# Side-chain requirements for a minibinder against bacterial 3-dehydroquinate dehydratase

An exposed β-strand poses a particular chemical problem. Its backbone can hydrogen-bond to almost any extended peptide, as well as to water, so a binder must also match the side chains around it. At this site on bacterial 3-dehydroquinate dehydratase, those surroundings mix nonpolar surface with charged groups that are costly to bury unpaired. All structures and binding effects described here are computed, and none is measured.

Target sequence: MTSTTTVLILNGPNLNMLGTREPEIYGTTSLGDIEAACRKHAAGLGMDIDFRQSNSESELIGWVQAAGDGIRGLIINAGAYTHTSIALLDALRTISQPIIEVHLSNIFRREAFRRHSFVAEAATGVICGLGAAGYLLALDAIDSEAKAREAT

Starting binder sequence: RKFLVVVEPDLEQAREVIEEQRPDLGIMVLAEGAPEEEKERVKRESGREVEFLNPKTHEEAVRTVKRLIKEFFSR

Co-folded model of the target and the binder:
């Protein structure tokens, strides 16, 4: 059975610590809070989600490979691997469905080495600096892209 | 065609971000409080497809971005 109504949401290293560290940058919202909000929002759009987090680059790559074209779309906040992982980019390039890159903060205001995103090379869109709402907007983007594609 | 949404109220920094992007990117910049004349100048001088947004609240920002993303895919 394909999961054509499922959006895969991947979260990279250290995102499991949201809500406890660097609240001046990321606020007090936990990754679990984001997951709950995503499930509620997706249900309103007629979609379900598969929400995962890993600190391991290889595990993230494996999940992208396993998803293939069996998902409605992919939302990814790759954490530090955003800026370092050509390997993750190469995996993401095998996905034909829309990929939306999300960052909780404005990565362009941080260190110079965080201004470049490898993930953006595969992404249909990038959303920076809207906090947890960025994930919900990414779900809206995937829904809008799918509806636009069906209309043509 | 791809999009970028970024929150950057400092127009000098916004100009820098815009200039670093690929030329075929649709850019949405949330830049509340910046003078409208300066926003128009940055947009004009960049030669890029840029939309500056002036939301008063986070909720308004989200609502506006949602609408613009939907419009982006409708074209």
């Amino acid at each position: 059975m394909t999961s054509t109504t499922t959006v895969l949401i991947l979260n990279g290293p250290n995102l499991n610590m949201l809500g406890t560290r660097e609240p001046e940058i990321y606020g007090t919202t936990s990754l679990g809070d984001i997951e709950a909000a995503c499930r509620k929002h997706a249900a309103g759009l007629g979609m379900d989600i598969d929400f995962r987090q890993s600190n391991s680059e290889s595990e993230l790559i494996g999940w992208v490979q396993a998803a293939g074209d069996g998902i409605r779309g992919l939302i990814i906040n790759a954490g530090a691997y955003t800026h370092t992982s050509i390997a993750l980019l190469d995996a993401l390039r095998t996905i034909s469905q829309p990929i939306i890159e999300v960052h909780l903060s404005n990565i362009f205001r941080r260190e110079a080495f965080r201004r470049h995103s490898f993930v953006a090379e595969a992404a249909t869109g990038v959303i920076c600096g809207l906090g947890a709402a960025g994930y919900l907007l990414a779900l809206d983007a995937i829904d809008s892209e799918a509806k636009a594609r069906e209309a043509t | 065609r791809k999009f970028l949404v970024v929150v950057e109220p400092d127009l000098e920094q916004a100009r820098e971000v815009i200039e670093e992007q690929r030329p075929d990117l649709g850019i949405m910049v949330l830049a509340e409080g910046a003078p409208e004349e300066e926003k128009e100048r940055v947009k004009r001088e960049s030669g890029r497809e840029v939309e500056f947004l002036n939301p008063k609240t986070h909720e308004e920002a989200v609502r506006t971005v949602k609408r613009l993303i939907k419009e982006f895919f409708s074209r």

The binder has 75 residues; below, numbers up to 75 belong to it unless marked otherwise, and higher numbers belong to the target. Its first strand pairs with the target backbone from Thr124 to Cys128. Its first helix faces Phe108 and Arg115, while its third lies along the target helix bearing Leu137 and Ala141. Each variant is made from and compared with the current lead, initially this starting design.

## Variant 1

Val7His alters a strand residue lying against Gly129 and Leu130, while Val65Gly and Ile69Val shorten third-helix residues touching Leu137 and Ala141, respectively. The variant comes out behind in the prediction and is set aside. His7 hydrogen-bonds to the Gly129 backbone but leaves Leu130. Val69 reaches both Leu137 and Ala141, whereas Gly65 only grazes Leu137. Lost packing and glycine's low helix propensity may contribute.

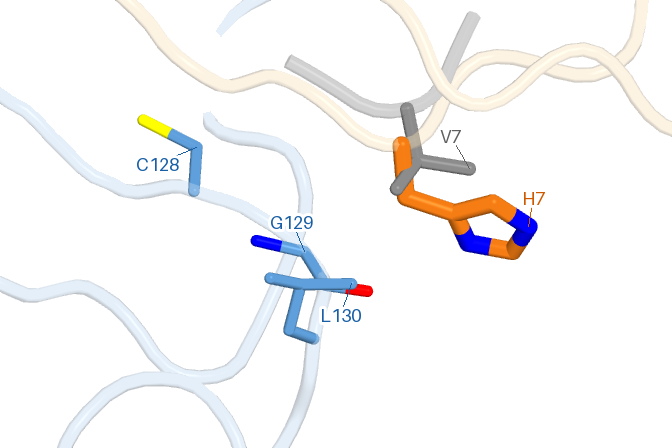
Val7His beside Cys128, Gly129 and Leu130, with the old side chain gray, the new one orange and target residues blue. Each close-up shows one of several predicted models, with close polar atoms joined by dashes; a bond that most other predictions lack is treated as absent in the text.

## Variant 2

Phe3Tyr adds a hydroxyl to a ring nestled among Ile100, Thr124, Gly125, Ile127 and Ala141. In the first helix, Glu16Asp and Glu20Pro replace residues that respectively graze and form a salt bridge with Arg115. The modelled interface deteriorates sharply, and the lead stands. Tyr3 loses Ile100, Ile127 and Ala141, and neither helix residue holds Arg115. The polar hydroxyl, missing charge pair and helix-disrupting proline are all plausible costs.

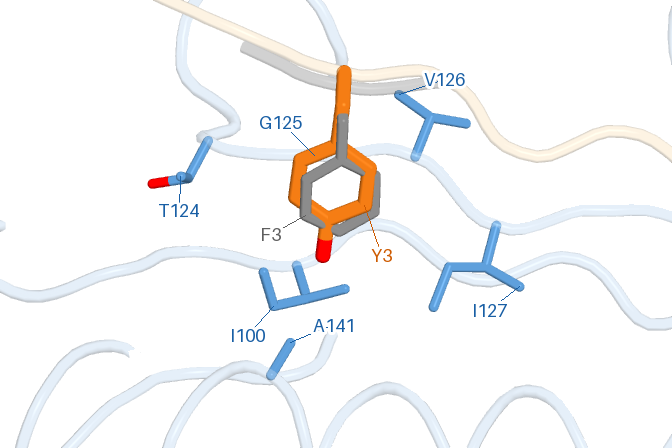
Phe3Tyr with target Ile100, Thr124, Ile127 and Ala141.

## Variant 3

Phe3Lys replaces the same ring. Glu8Pro changes a loop residue that hydrogen-bonds to Asn106 and pairs with Arg109, and Arg48Lys alters one without steady target contact. The variant comes out level in the prediction and is not adopted. The binder shifts: Lys3 bonds to the Ala120 backbone, Leu4 takes over pairing with Thr124 and Val126, and Pro8 meets Asn106 and Gly129. This rearrangement may compensate for the missing ring.

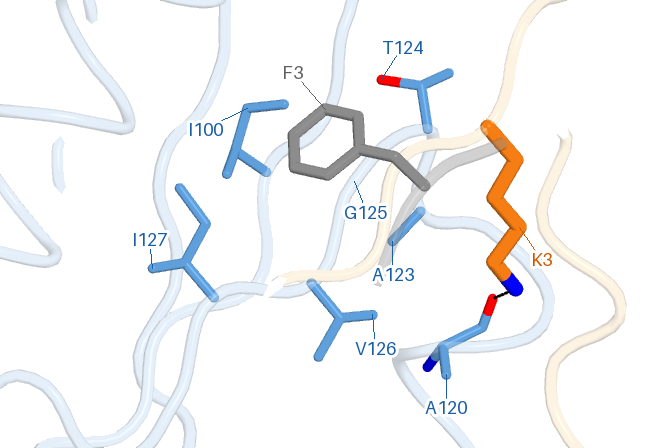
Phe3Lys with target Ile100, Ala120, Thr124 and Val126.

## Variant 4

Val62Trp enlarges a third-helix residue resting on Leu137, while Glu16Gln and Lys70Ser change marginal contacts with Arg115 and Ser144. This combination underperforms in silico and is dropped. Trp62 reaches target His41, Leu136 and Leu137, but Phe3 loses Ala141 and His58 loses Leu130. The bulky indole may gain its contacts at the expense of the fit elsewhere.

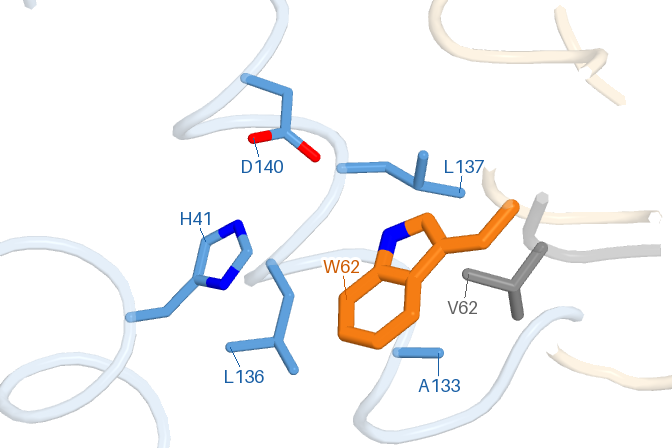
Val62Trp with target His41, Leu136 and Leu137.

## Variant 5

Val6Arg and Val17Trp replace strand and helix residues that both touch Phe108, and His58Met changes a neighbor of Leu130. The result is expected to be a weaker binder, leaving the lead unchanged. Arg6 lies against Phe108 and Cys128, but Trp17 and Met58 hardly reach their partners, and Leu4 loses Phe108. Compact aliphatic side chains probably fit around this ring more easily.

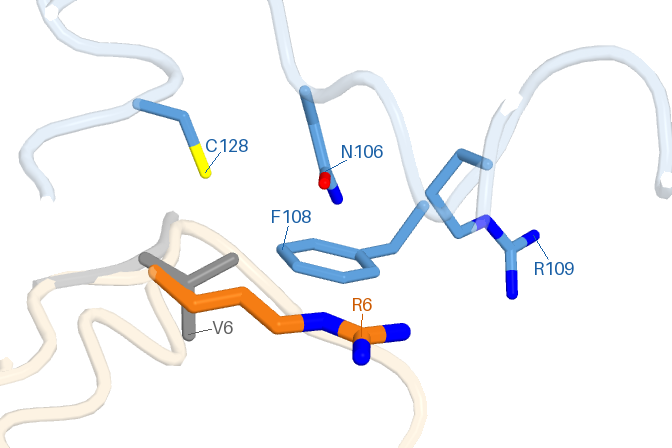
Val6Arg with target Asn106, Phe108, Arg109 and Cys128.

## Variant 6

Val17Trp, facing Phe108, is now combined with Val65Arg, facing Leu137. The pair comes out far behind in the prediction and is discarded. No reliable binding geometry emerges, so new contacts cannot be assigned. Placing a charge against leucine is a plausible penalty, although the tryptophan may also contribute.

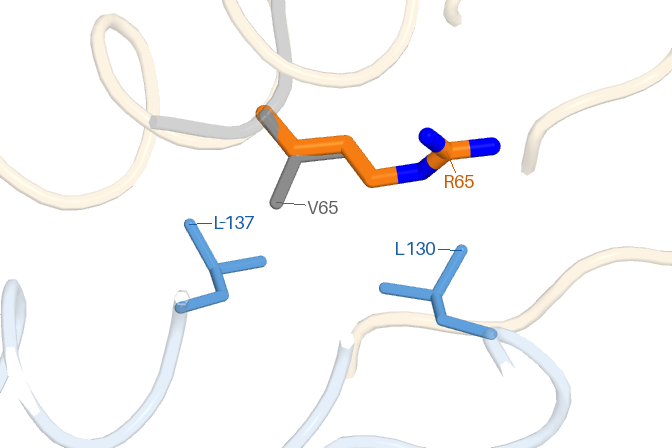
Val65Arg with target Leu130 and Leu137.

## Variant 7

Asp10Thr and Gln21Met alter residues that brush Arg109 and Phe108, and Arg22Pro replaces the loop residue paired with Glu121. The modelled interface deteriorates, so the lead is retained. None of the new residues keeps a steady target contact, and Glu8 trades its Asn106 hydrogen bond for one from its backbone to Arg109. Losing the Glu121 salt bridge is one likely cost.

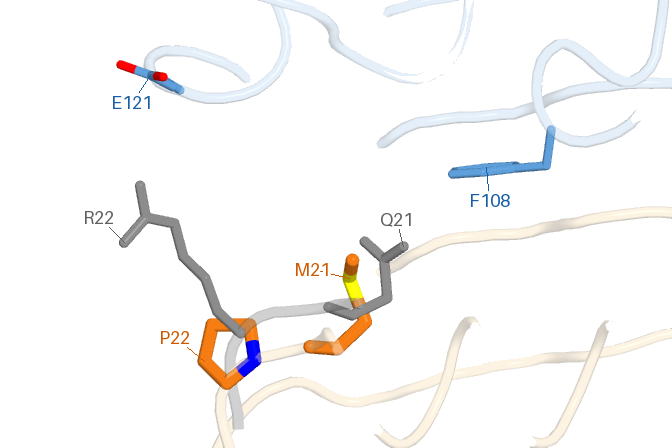
Gln21Met and Arg22Pro with target Phe108 and Glu121.

## Variant 8

Phe3Glu and Val7Glu change strand residues lying against Ile127 and Leu130, among others. Phe73Gln replaces a third-helix ring touching Thr124, Ala141, Ser144 and Glu145. The variant is expected to be a much weaker binder and is not kept. It cannot be placed reliably on the target, perhaps because pairing the strand would strip water from carboxylates and leave them against nonpolar surface.

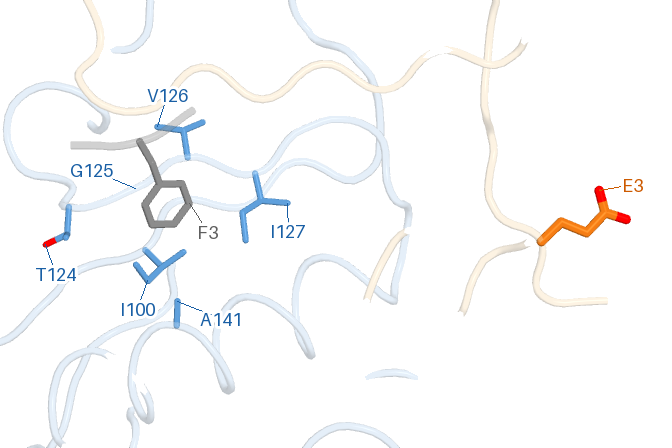
Phe3Glu, laid onto the earlier design's pose, with target Ile100, Ile127 and Ala141.

## Variant 9

Val7Tyr enlarges the residue beside Gly129 and Leu130. Lys70His changes a glancing contact with Ser144, and Phe73His replaces the ring spanning Thr124 and the target helix. This variant underperforms in silico, and the lead remains. Both histidines hydrogen-bond to Ser144, and His73 also to Glu145, but position 73 loses Thr124 and Ala141 while Tyr7 loses Leu130. The added polar bonds apparently do not offset the altered packing.

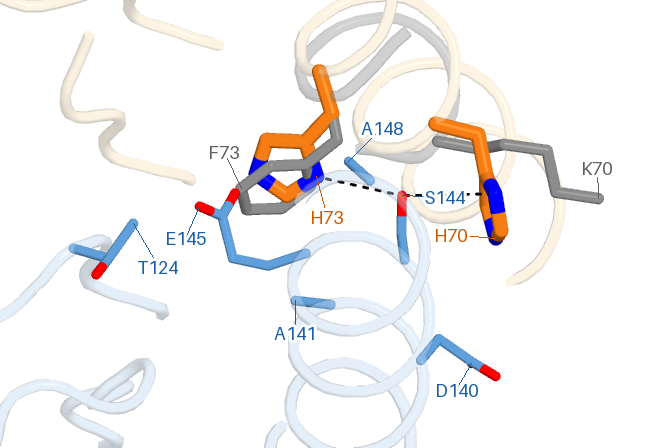
Phe73His and Lys70His with target Thr124, Ala141, Ser144 and Glu145.

## Variant 10

Val7Gly removes the side chain touching Gly129 and Leu130, and Ile69Tyr places an aromatic ring at the contact with Ala141. The variant comes out ahead in the prediction and becomes the current lead, carrying both replacements forward.

Tyr69 spreads across Leu137, Asp140, Ala141 and Ser144 and hydrogen-bonds to the Leu137 backbone. Gly7 preserves the backbone bonds to Asn106 and Cys128. Nearby, Val6 gains Cys128, Gln13 bonds to Asn106 and the Glu8 backbone bonds to Arg109, although Lys2 loses Ala123 and Thr124. Tyrosine may cover the helix better while glycine lets the strand settle, but their contributions cannot be separated.

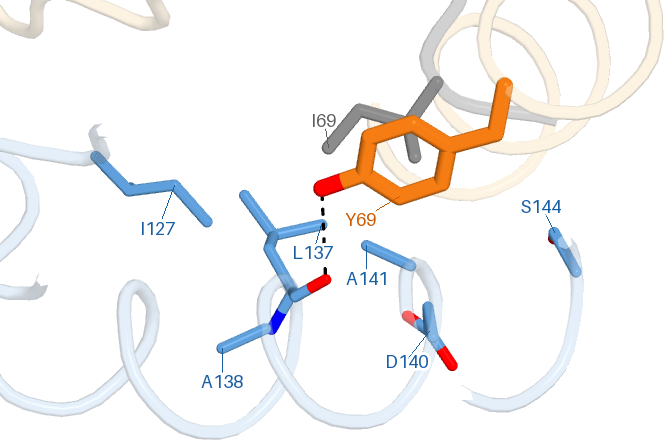
Ile69Tyr with target Leu137, Asp140, Ala141 and Ser144.

## Variant 11

Glu8Pro replaces the residue whose backbone now bonds to Arg109, and Glu20Gln neutralizes the partner of Arg115. The modelled interface deteriorates severely, and neither is kept. No dependable pose is found. Proline restricts the loop and lacks an amide hydrogen, while glutamine cannot form a salt bridge. Either could matter, although Pro8 is tolerated in the shifted arrangement of variant 3.

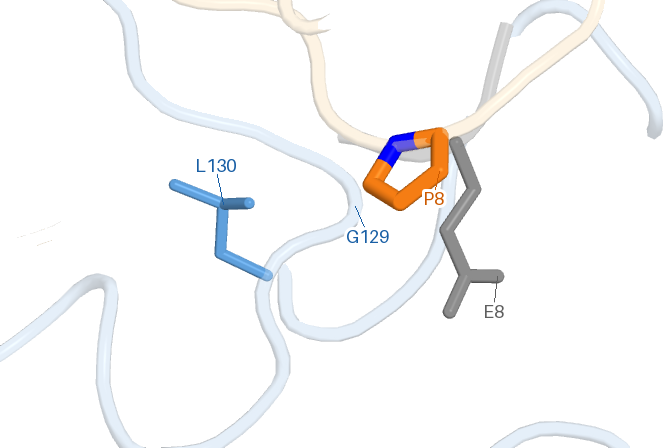
Glu8Pro with target Gly129 and Leu130.

## Variant 12

Gly7His adds a side chain where only backbone meets Asn106 and Cys128, and Glu20Ser shortens the partner of Arg115. The variant comes out far behind in the prediction and is set aside. His7 touches Gly129 and Leu130 and bonds to the Gly129 backbone, but Ser20 loses Arg115, Val6 leaves Phe108 and Gln13 releases Asn106. Together with variants 2 and 11, this suggests that the Glu20 salt bridge matters, though none changes it alone.

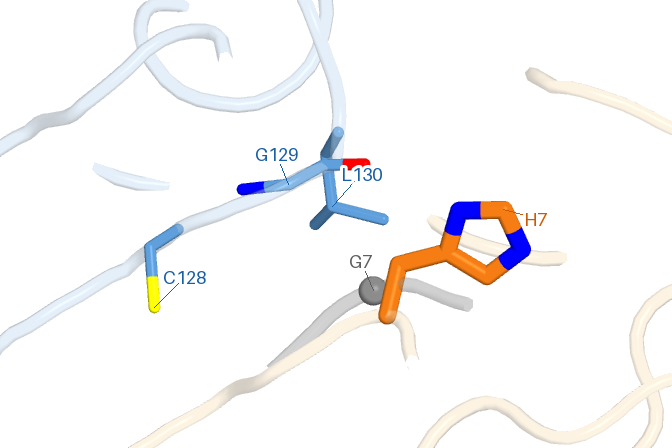
Gly7His with target Cys128, Gly129 and Leu130.

## Variant 13

Glu8Tyr changes the loop residue bonded to Arg109, and Pro9Glu its neighbor, which skims Asn106 and Arg109. Gln21Met replaces a residue now resting on Phe108. The combination underperforms badly in silico, so the lead holds. Tyr8 lies against Arg109 without the backbone bond, Glu9 stays peripheral, Met21 loses Phe108 and Gln13 loses Asn106. Removing proline may loosen a loop that organizes several contacts.

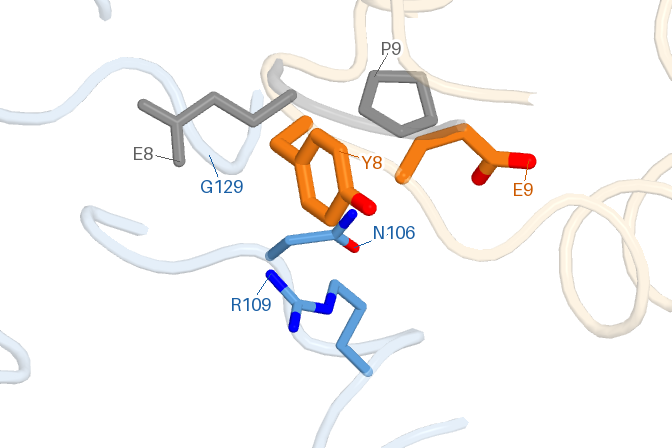
Glu8Tyr and Pro9Glu with target Asn106, Arg109 and Gly129.

## Variant 14

Glu8Val puts a branched side chain at the Arg109 contact, and Phe73Leu replaces the ring touching Thr124, Ala141, Ser144 and Glu145. The variant is expected to be a far weaker binder and is dropped. Val8 merely grazes Asn106, Gln13 loses hydrogen bonds to Asn106 and Phe108, and Leu73 retains only Ser144 and Glu145. Valine's branching may disfavor the loop conformation that reaches Arg109.

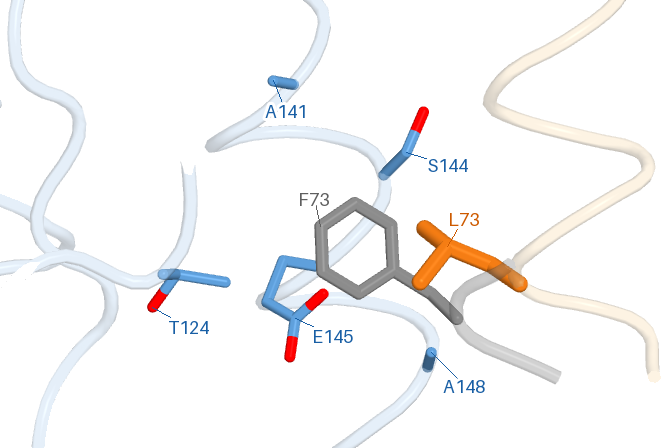
Phe73Leu with target Thr124, Ala141, Ser144 and Glu145.

## Variant 15

Val5Trp enlarges a central strand residue that touches Ile127 and pairs with Val126 and Cys128. Asp10Tyr changes a marginal contact with Arg109. The modelled interface deteriorates greatly, leaving the lead in place. Trp5 keeps the pairing and adds Leu137, and Tyr10 hydrogen-bonds to and rests on Arg109, while Lys66 loses its packing against Asp140. These contacts do not explain so large a decline; strain around the indole is one possibility.

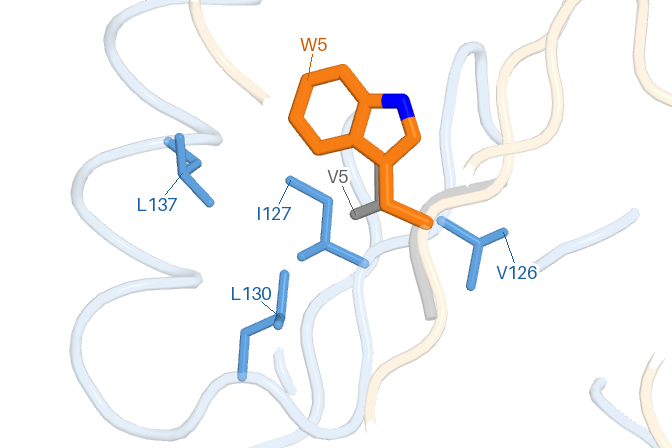
Val5Trp with target Val126, Ile127, Leu130 and Leu137.

## Variant 16

Gln13Leu replaces a first-helix residue that hydrogen-bonds to Asn106, Arg109 and the Phe108 backbone. His58Leu changes one now lacking steady contact, and Phe73Leu again removes the ring between Thr124 and the target helix. The variant outperforms the current lead in silico, and all three replacements are carried forward.

Leu13 keeps the packing against Phe108 and Arg109, Leu58 meets Ala133, and Leu73 touches Ser144 and Glu145. Glu16 gains a salt bridge with Arg115 and Val62 meets Leu137, while Tyr69 leaves Leu137 and Asp140 and bonds to Glu145. Leucine favors helices and is cheap to desolvate, which may explain the gain. Since Leu73 also occurs in variant 14, its own value is uncertain.

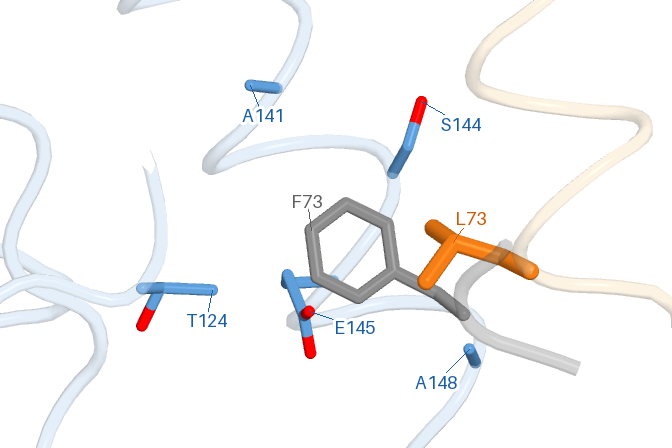
Phe73Leu with target Thr124, Ser144, Glu145 and Ala148.

## Variant 17

Lys2Asn shortens a residue bonded to the backbones of Ala120 and Glu121, and Glu16Asp shortens a partner of Arg115. Tyr69Arg replaces the ring on Ala141, Ser144 and Glu145. The variant performs about equally in silico, and the lead is retained. Asn2 only skims Thr124, as Asp16 does Arg115. Arg69 keeps Ala141 and hydrogen-bonds to Ser144, and Leu73 gains Ala148, possibly balancing those losses.

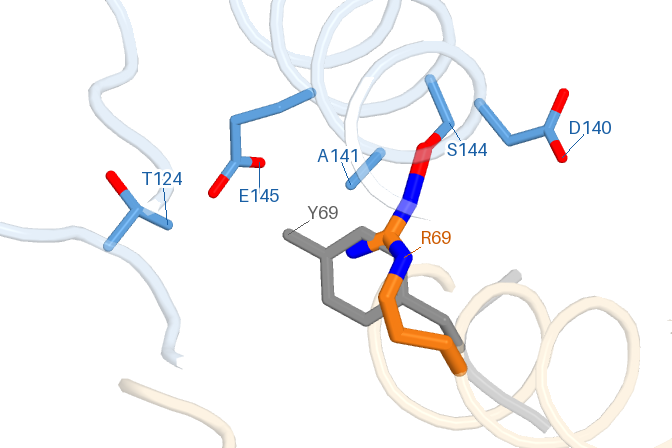
Tyr69Arg with target Ala141, Ser144 and Glu145.

## What the predictions favor

The best design overall is variant 16, which carries Val7Gly, Gln13Leu, His58Leu, Ile69Tyr and Phe73Leu. It comes out far ahead of the start in the prediction, with a confidently modelled interface.

Final binder sequence: RKFLVVGEPDLELAREVIEEQRPDLGIMVLAEGAPEEEKERVKRESGREVEFLNPKTLEEAVRTVKRLYKEFLSR

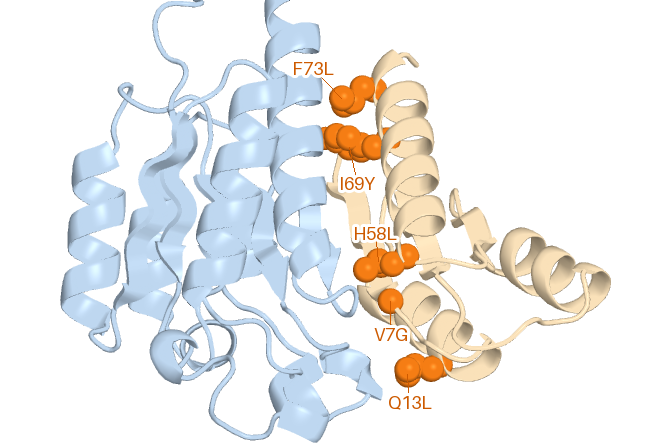
The final complex, with the target pale blue, the binder pale orange and side chains that differ from the start as orange spheres.

Because the replacements come in groups, preferences at single positions are inferences. The predictions favor a strand that pairs with the target through binder positions 3, 5 and 7. In this pose, that means phenylalanine at 3 against Ile100 and Ile127, compact valine at 5 and glycine at 7. Moderate aliphatic side chains suit both flanks: Leu4, Val6, Leu13 and Val17 around Phe108, and Leu58, Val62 and Val65 along Ala133 and Leu137. Position 69 appears to suit a long side chain with a polar tip, such as tyrosine or possibly arginine. Glutamates at 16 and 20 complement Arg115, and the loop at Glu8 presents its backbone to Arg109.

The predictions disfavor variants that place tryptophan at 5, 17 or 62, put large or charged residues at 7, replace Val65 with glycine or arginine, remove the charge at 20, or disturb the loop at 8 without a compensating shift. Extra contacts alone do not reliably help; the favored side chains cover the target's nonpolar surface while leaving the strand pairing and the salt bridges to Arg115 intact.